# Fitting a nanobody to a charged and greasy site on a YbaK domain

How does a binder cover a greasy surface that is ringed with charges? This site, on a YbaK/aminoacyl-tRNA synthetase-associated domain-containing protein from Erysipelothrix, set leucines and a phenylalanine among lysines, an arginine and acidic loops. Burying the hydrophobic parts risked stranding those charges without partners.

Target sequence: MKNQYGQQITDLLHELNIEYREDHHEPIFSVEVEIPELPGPQIKYLLVKPKKTEHEFYLILAHDEKHPDLKDLQAQLGTKRLTFPTSEEMSELIGVEFGSLTAASVIADKNHEITVIVDEAINRDDTIGIHPNDNSITYTIAFKDLERYLDHLGYTPRYIPLLDKE

Starting nanobody: EVQLLESGGGLVQPGGSLRLSCAASGRTSGIKRMAWFRQAPGKERELVSEIIWGDDIDYADSVKGRFTISRDNSKNTLYLQMNSLKPEDTAVYYCNAISYSRPVRNEYWGQGTLVTVSS

Computed backbone of the complex, before any changes:
Amino acid sequence: MKNQYGQQITDLLHELNIEYREDHHEPIFSVEVEIPELPGPQIKYLLVKPKKTEHEFYLILAHDEKHPDLKDLQAQLGTKRLTFPTSEEMSELIGVEFGSLTAASVIADKNHEITVIVDEAINRDDTIGIHPNDNSITYTIAFKDLERYLDHLGYTPRYIPLLDKE
Amino acid sequence: EVQLLESGGGLVQPGGSLRLSCAASGRTSGIKRMAWFRQAPGKERELVSEIIWGDDIDYADSVKGRFTISRDNSKNTLYLQMNSLKPEDTAVYYCNAISYSRPVRNEYWGQGTLVTVSS
Repeated sequence: MKNQYGQQITDLLHELNIEYREDHHEPIFSVEVEIPELPGPQIKYLLVKPKKTEHEFYLILAHDEKHPDLKDLQAQLGTKRLTFPTSEEMSELIGVEFGSLTAASVIADKNHEITVIVDEAINRDDTIGIHPNDNSITYTIAFKDLERYLDHLGYTPRYIPLLDKE
Repeated sequence: EVQLLESGGGLVQPGGSLRLSCAASGRTSGIKRMAWFRQAPGKERELVSEIIWGDDIDYADSVKGRFTISRDNSKNTLYLQMNSLKPEDTAVYYCNAISYSRPVRNEYWGQGTLVTVSS
């Protein structure tokens, strides 16, 4: 399922003069779909929330191979136990039930309920891949340009060392 | 695609025990969370227990001390040991899995297995 705010993502990249490499690939509908090799480090996005809370979400950026220790993160954030939102909660927050979730998706977070968490292990001088509005297209941008995108939308990432449970 | 198949439900008297199983098949390497949910007639579906990254376990308050979640990695099977069952535990129990790979998140549900606790 496509990000329903994807055109807004692309328009904002253009407004901010963010250069990007555009790669086309088979549509990604599930984790089982193989995608072509893309440039730069492979970063994943995990959306979590404290147990029994509403309107409080954390979007975690981490290297694809890392399994962030959520109990350690909970302690660093001072929250109740972190868990994954349901598909219904995700749909209400950012309009996706499954499919493409990227840091650019915060454009859909109208009530600013998301806090962006970036693993300190991520090299901020490198690139990151995002989806604009189509799960068959990946934009590769400088990480610093993602920071400009987020800042424009009113998001200041928190840089936190994430322990790997692996 | 991940497929989840529950088994082990049935009729049991109060105070009895049941063990539910959920066999996972397909591309299971991306699974980051597995869980048991239940839905009693006329009520919203509720989380019973979950296991994140294979070892971060939590329980609903109503089942703590009576239910135990576990996983057998060699069989890709999630279990729920239910002891000291009460009539209020009567529900359809669903297995749930969440998988992540960038940028894709998917959620999978089993068909459910009925647990009835009645004298």

Every structure and outcome here was computed, and none was measured. Each mutant was compared with the incumbent, the best design so far. Numbering runs sequentially along each chain, without an antibody scheme. Mutated residues are the nanobody's, and the residues they contact are the target's.

## R27K/I52Q/S101V

Arg27 lay against the target's Glu32, Ile52 against Leu70 and Phe84, and Ser101 against Val31. Computed against the incumbent, the mutant was strongly negative for binding. No reliable pose emerged. A polar glutamine may have suited the greasy patch poorly, though any of the mutations could have been responsible.

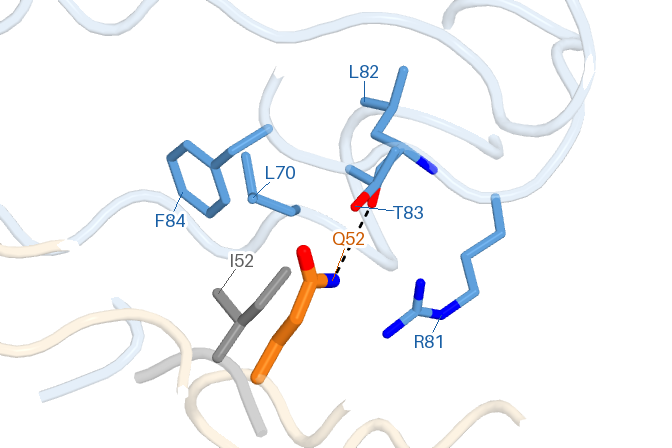
I52Q near Leu70 and Phe84, with the old side chain gray, the new one orange and target residues blue. Dashes in these pictures mark polar contacts in a single prediction; only those that persist from model to model count as bonds in the text.

## D58G/R102L/E107R

Asp58 paired with Lys51 and Arg81, Arg102 with Asp64, and Glu107 hydrogen-bonded to Ser87. This mutant was predicted to bind far more loosely. Its placement was uncertain, perhaps because so many charged contacts were disrupted together.

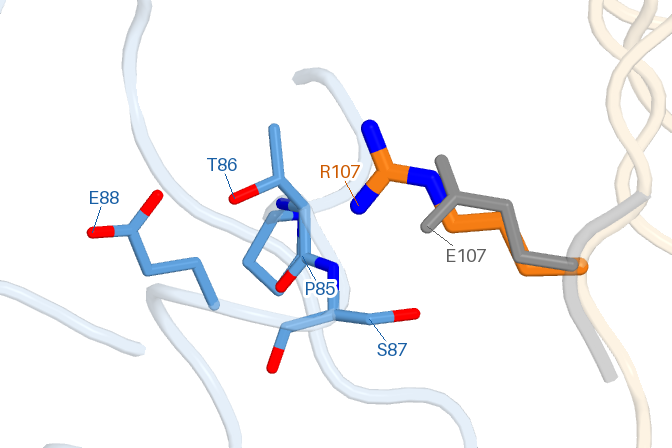
E107R near Thr86 and Ser87, overlaid on the incumbent's pose.

## R33M/R102Y/P103F

Arg33 touched Phe84, Pro103 touched His131, and Arg102 reached Gln42, Ile43, Lys44 and Asp64. With these mutations in place, predicted binding stayed level. Met33 kept Phe84, Tyr102 traded the salt bridge for backbone hydrogen bonds, and Phe103 spread across Ile28, Tyr45, Leu101 and Thr102. Gains and losses may have cancelled.

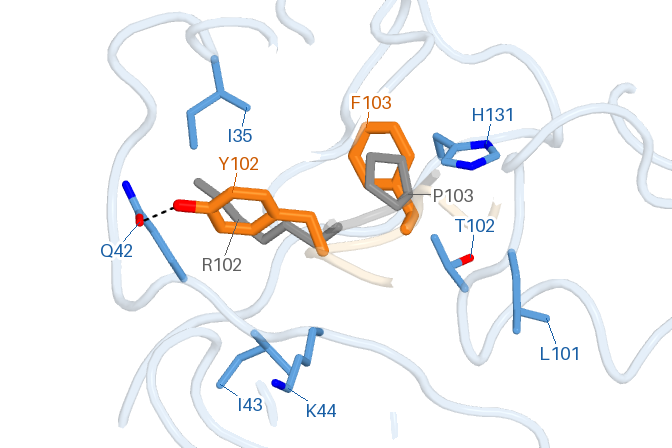
P103F and R102Y near Gln42, Leu101 and His131.

## D55V

Asp55, in CDR2, formed a salt bridge with Lys165. The computed effect on binding was sharply negative, with no convincing pose. Valine may have hurt by removing the charge or by forcing a branched, greasy side chain into a polar loop.

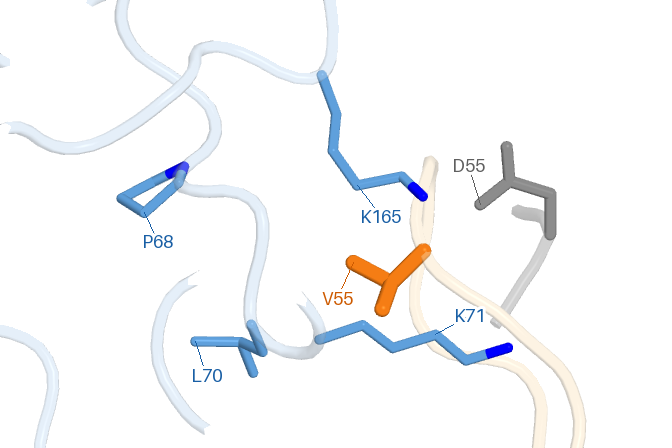
D55V near Lys71 and Lys165, overlaid on the incumbent's pose.

## E107Q

Glu107, in CDR3, hydrogen-bonded to Ser87, including its backbone. The mutant was expected to bind much more loosely and could not be docked with confidence. Glutamine has nearly the same shape, so the charge probably mattered: a carboxylate suits exposed backbone amides at the start of a helix.

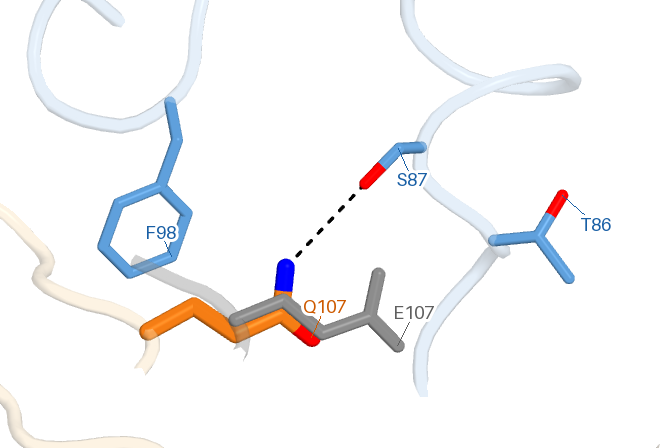
E107Q near Thr86 and Ser87.

## E50M/R102Y/V104S

Glu50 engaged Arg81 and Thr83, Arg102 engaged Gln42 and Asp64, and Val104 rested on Ile28, Ser30 and Gly99. Predicted binding fell steeply, leaving no dependable pose. R102Y had been tolerated earlier, so the lost acid or the lost valine seemed likelier causes.

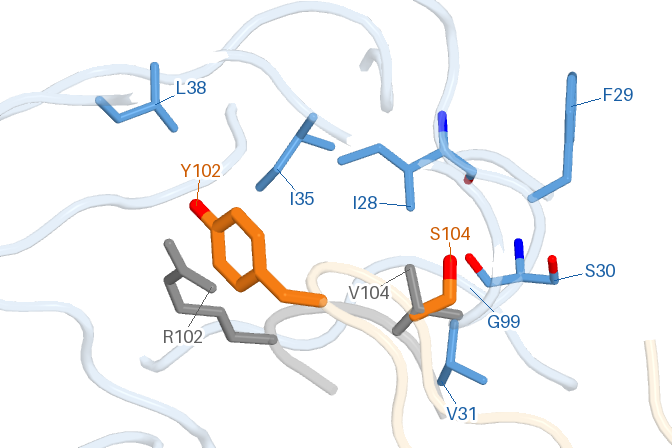
R102Y and V104S near Ile28, Ser30 and Ile35, overlaid on the incumbent's pose.

## I52D/D58H/E107R

Ile52 covered Leu70 and Phe84, Asp58 bridged Lys51 and Arg81, and Glu107 held Ser87. The computed result was heavily negative for binding, and the complex was ill-defined. Each mutation looked mismatched, putting charge on grease, removing an acid or reversing one.

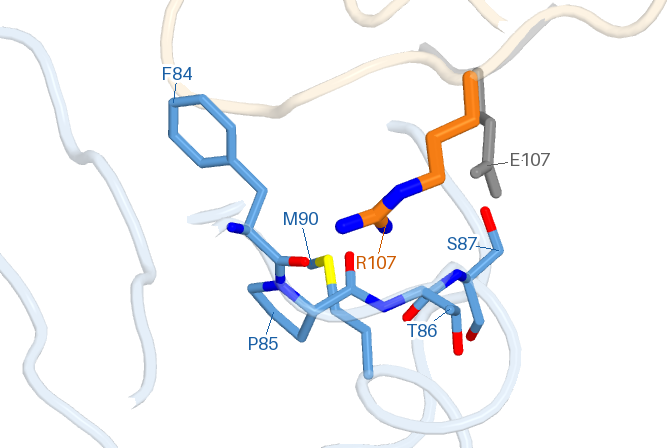
E107R near Pro85 and Ser87, overlaid on the incumbent's pose.

## K32L/E50Y/V104I

Lys32 hydrogen-bonded to His67 but sat near the like-charged Lys44. Glu50 paired with Arg81, and Val104 touched Ile28, Ser30 and Gly99. The mutant was predicted to bind far more weakly, without a settled pose. Losing Glu50 was again a plausible, though unisolated, cause.

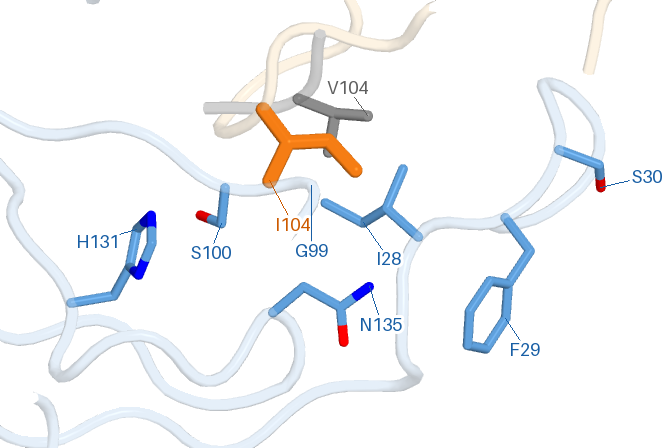
V104I near Ile28, Ser30 and Gly99.

## D56G/I98Y/E107L

Asp56 paired with Lys71 and Arg81, Ile98 leaned on Phe84, and Glu107 bonded to Ser87. With these in place, modelled binding dropped sharply, and no trustworthy pose remained. Given E107Q, removing that acid might have been enough.

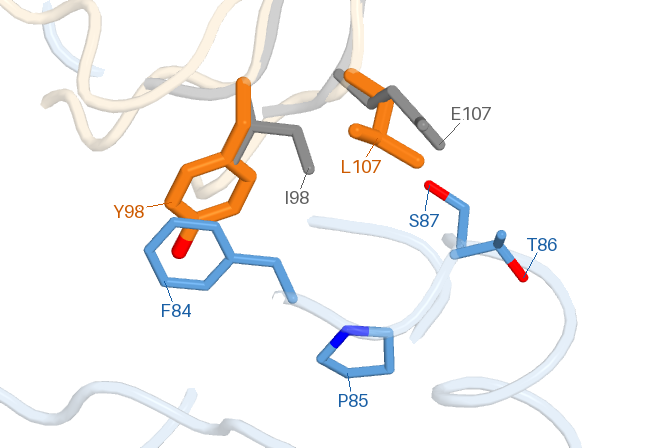
E107L and I98Y near Phe84 and Ser87, overlaid on the incumbent's pose.

## K32R/D56E/S101I

Lys32 contacted His67, Asp56 engaged Lys71 and Arg81, and Ser101 touched Val31. The computed effect on binding was strongly negative. Arg32 left His67 and only grazed Phe84, while Ile101 brushed Ile28 and Val31. Glu56 kept the Arg81 salt bridge but lost the Lys71 bridge and its backbone hydrogen bond, suggesting that length mattered alongside charge.

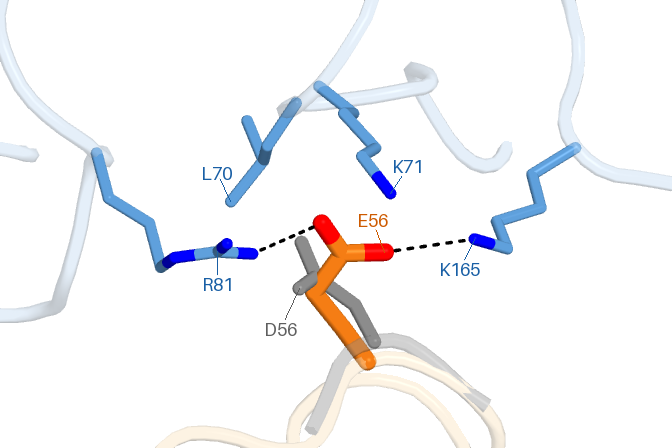
D56E near Lys71 and Arg81.

## I52V

Ile52 spanned Leu70 and Phe84. This mutant was predicted to bind much more loosely. Val52 reached only Phe84, and new polar contacts nearby with Lys51 and Arg81 did not compensate. The patch apparently needed isoleucine's extra carbon.

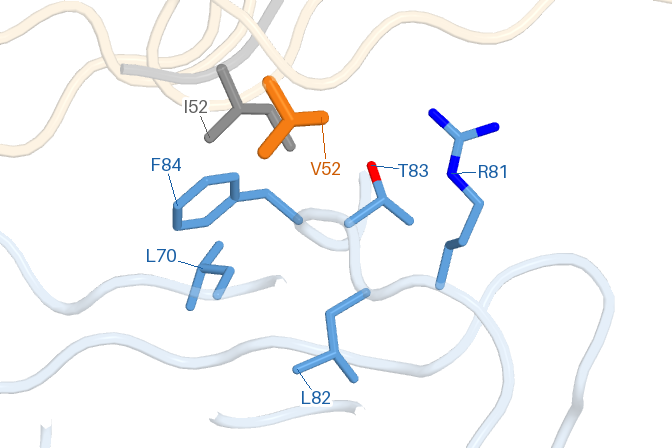
I52V near Leu70 and Phe84.

## E50W

Glu50 formed a salt bridge with Arg81 and a hydrogen bond with Thr83. With tryptophan there, predicted binding plunged and the pose became unreliable. Methionine and tyrosine had also appeared in weak mutants, consistent with a need for an acid.

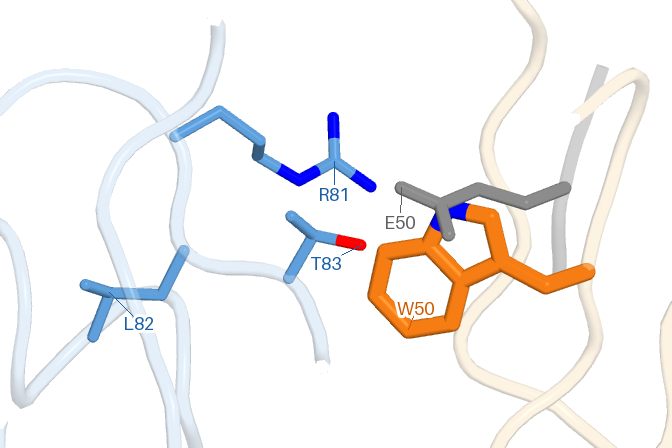
E50W near Arg81 and Thr83.

## P103F

Pro103, in CDR3, touched only His131. The computed effect was positive for binding, and this mutant became the incumbent. Phe103 nestled among Tyr45, Thr102, Gly129, His131 and Thr138, and made a backbone hydrogen bond with Leu101. The ring probably filled space that proline had left empty, a benefit perhaps masked in R33M/R102Y/P103F.

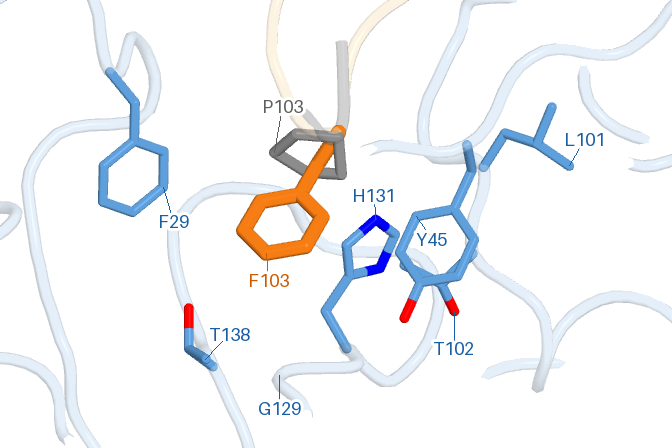
P103F near Tyr45, His131 and Thr138.

## K32E/S99A/S101R

In the new incumbent, Lys32 only skimmed His67, and neither serine made steady contact. The mutant was predicted to bind more tightly, and all three mutations were carried forward.

The nanobody's Glu32 formed a salt bridge with Lys44, hydrogen-bonded to His67 and lay against Leu46 and Phe84. Ala99 touched Val31, while Arg101 bonded to Val31's backbone and reached Ile35. These gains seemingly outweighed the loss of the nanobody's salt bridges from Asp55 and Asp56 to the target's Lys165 and Lys71. No single mutation could be credited.

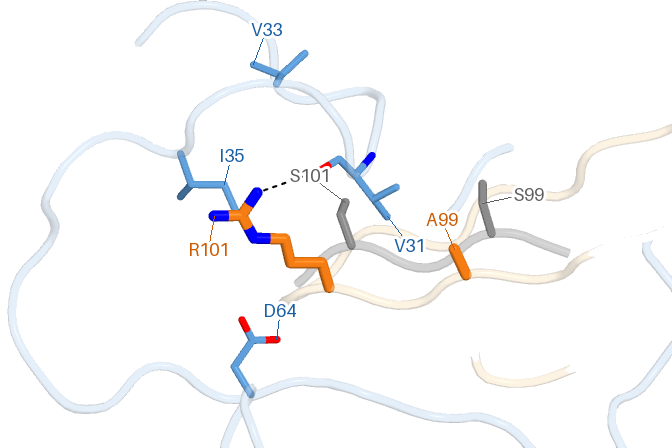
S101R and S99A near Val31 and Ile35.

## E32D/G54P/Y108W

The nanobody's Glu32 engaged Lys44 and His67, Gly54 grazed Lys165, and Tyr108 brushed the loop around Val31. Predicted binding stayed about level, so the incumbent stood. Asp32 kept only Phe84, Pro54 rested on Lys165, and Trp108 found no steady partner. The Lys44 salt bridge thus appeared dispensable in this combination.

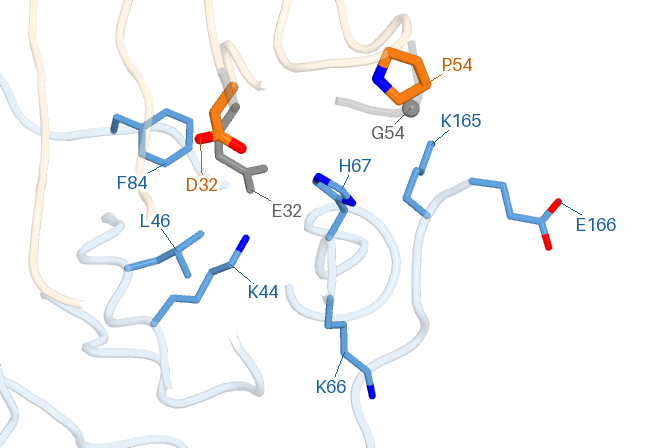
E32D and G54P near Lys44, His67 and Lys165.

## R27P/W53M/G54F

Arg27 bonded to the backbone of the target's Glu32, Trp53 lay on His67, Lys165 and Glu166, and Gly54 grazed Lys165. The computed result was flat for binding, and nothing was kept. Pro27 retained packing but lost the hydrogen bond. Phe54 covered tryptophan's former partners, and Met53 took over Leu70 from the nanobody's Ile52, apparently an even exchange.

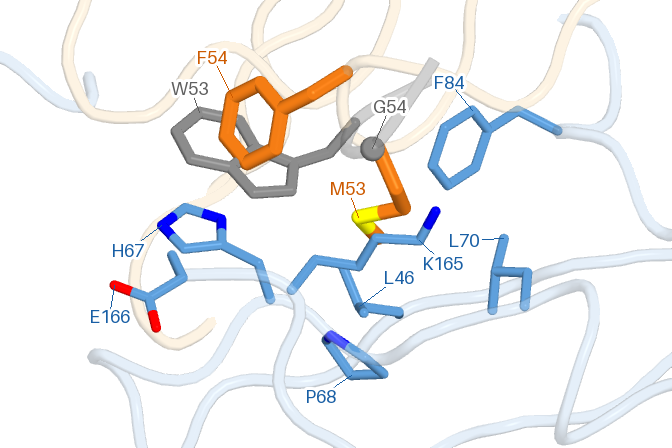
W53M and G54F near His67, Leu70 and Lys165.

## R102Y

Arg102 now lay against Ile35, Gln42 and Asp64, with its backbone bonded to Tyr45 and Asp64. The mutant was predicted to bind much like the incumbent and was not adopted. Tyr102 lost the Gln42 hydrogen bond but kept the rest, suggesting that backbone and bulk mattered more than charge.

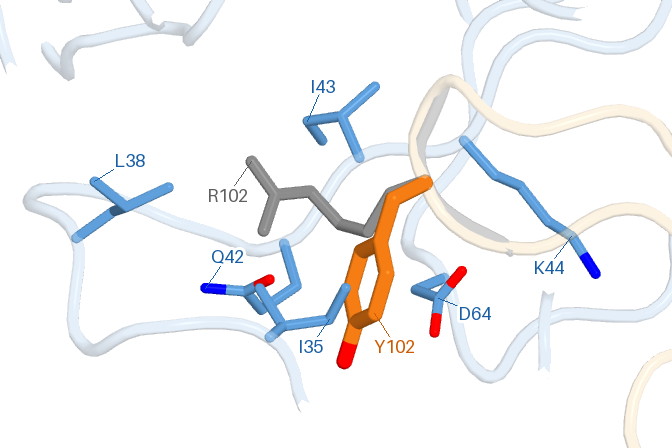
R102Y near Ile35, Gln42 and Asp64.

## What this target wants from a binder

The best design carried K32E/S99A/S101R/P103F. It had a confidently modelled interface and was predicted to bind far better than the start.

Final nanobody: EVQLLESGGGLVQPGGSLRLSCAASGRTSGIERMAWFRQAPGKERELVSEIIWGDDIDYADSVKGRFTISRDNSKNTLYLQMNSLKPEDTAVYYCNAIAYRRFVRNEYWGQGTLVTVSS

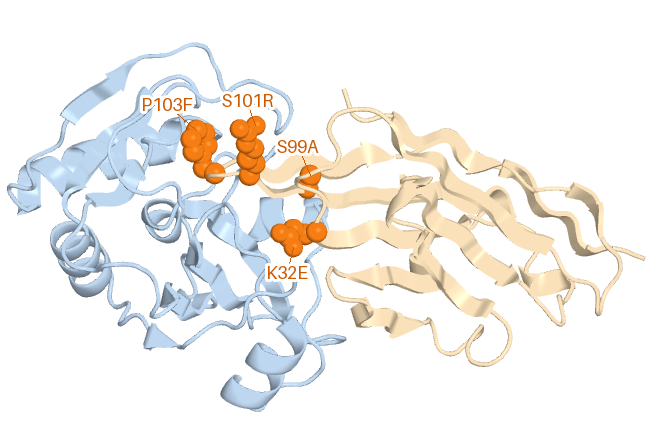
The final complex, with the target pale blue, the nanobody pale orange and side chains that differ from the start as orange spheres.

The predictions favored acids at nanobody positions 50, 56 and 58, facing the target's Arg81 and Lys51, and glutamate at 107 for Ser87. They favored isoleucine at 52 for the Leu70 and Phe84 patch, and phenylalanine at 103 beside Tyr45 and His131. The nanobody's Glu32, Ala99 and Arg101 helped as a group, facing the target's Lys44 and Val31. Position 102 accepted arginine or tyrosine, and positions 53 and 54 tolerated reshuffled bulk.

The changes to avoid, by these predictions, were neutralizing 107, shortening 52, and putting hydrophobic side chains in place of the acids at 50 or 55. Even near-identical replacements could be costly in the models, while filling unused space beside CDR3 gave the clearest single gain.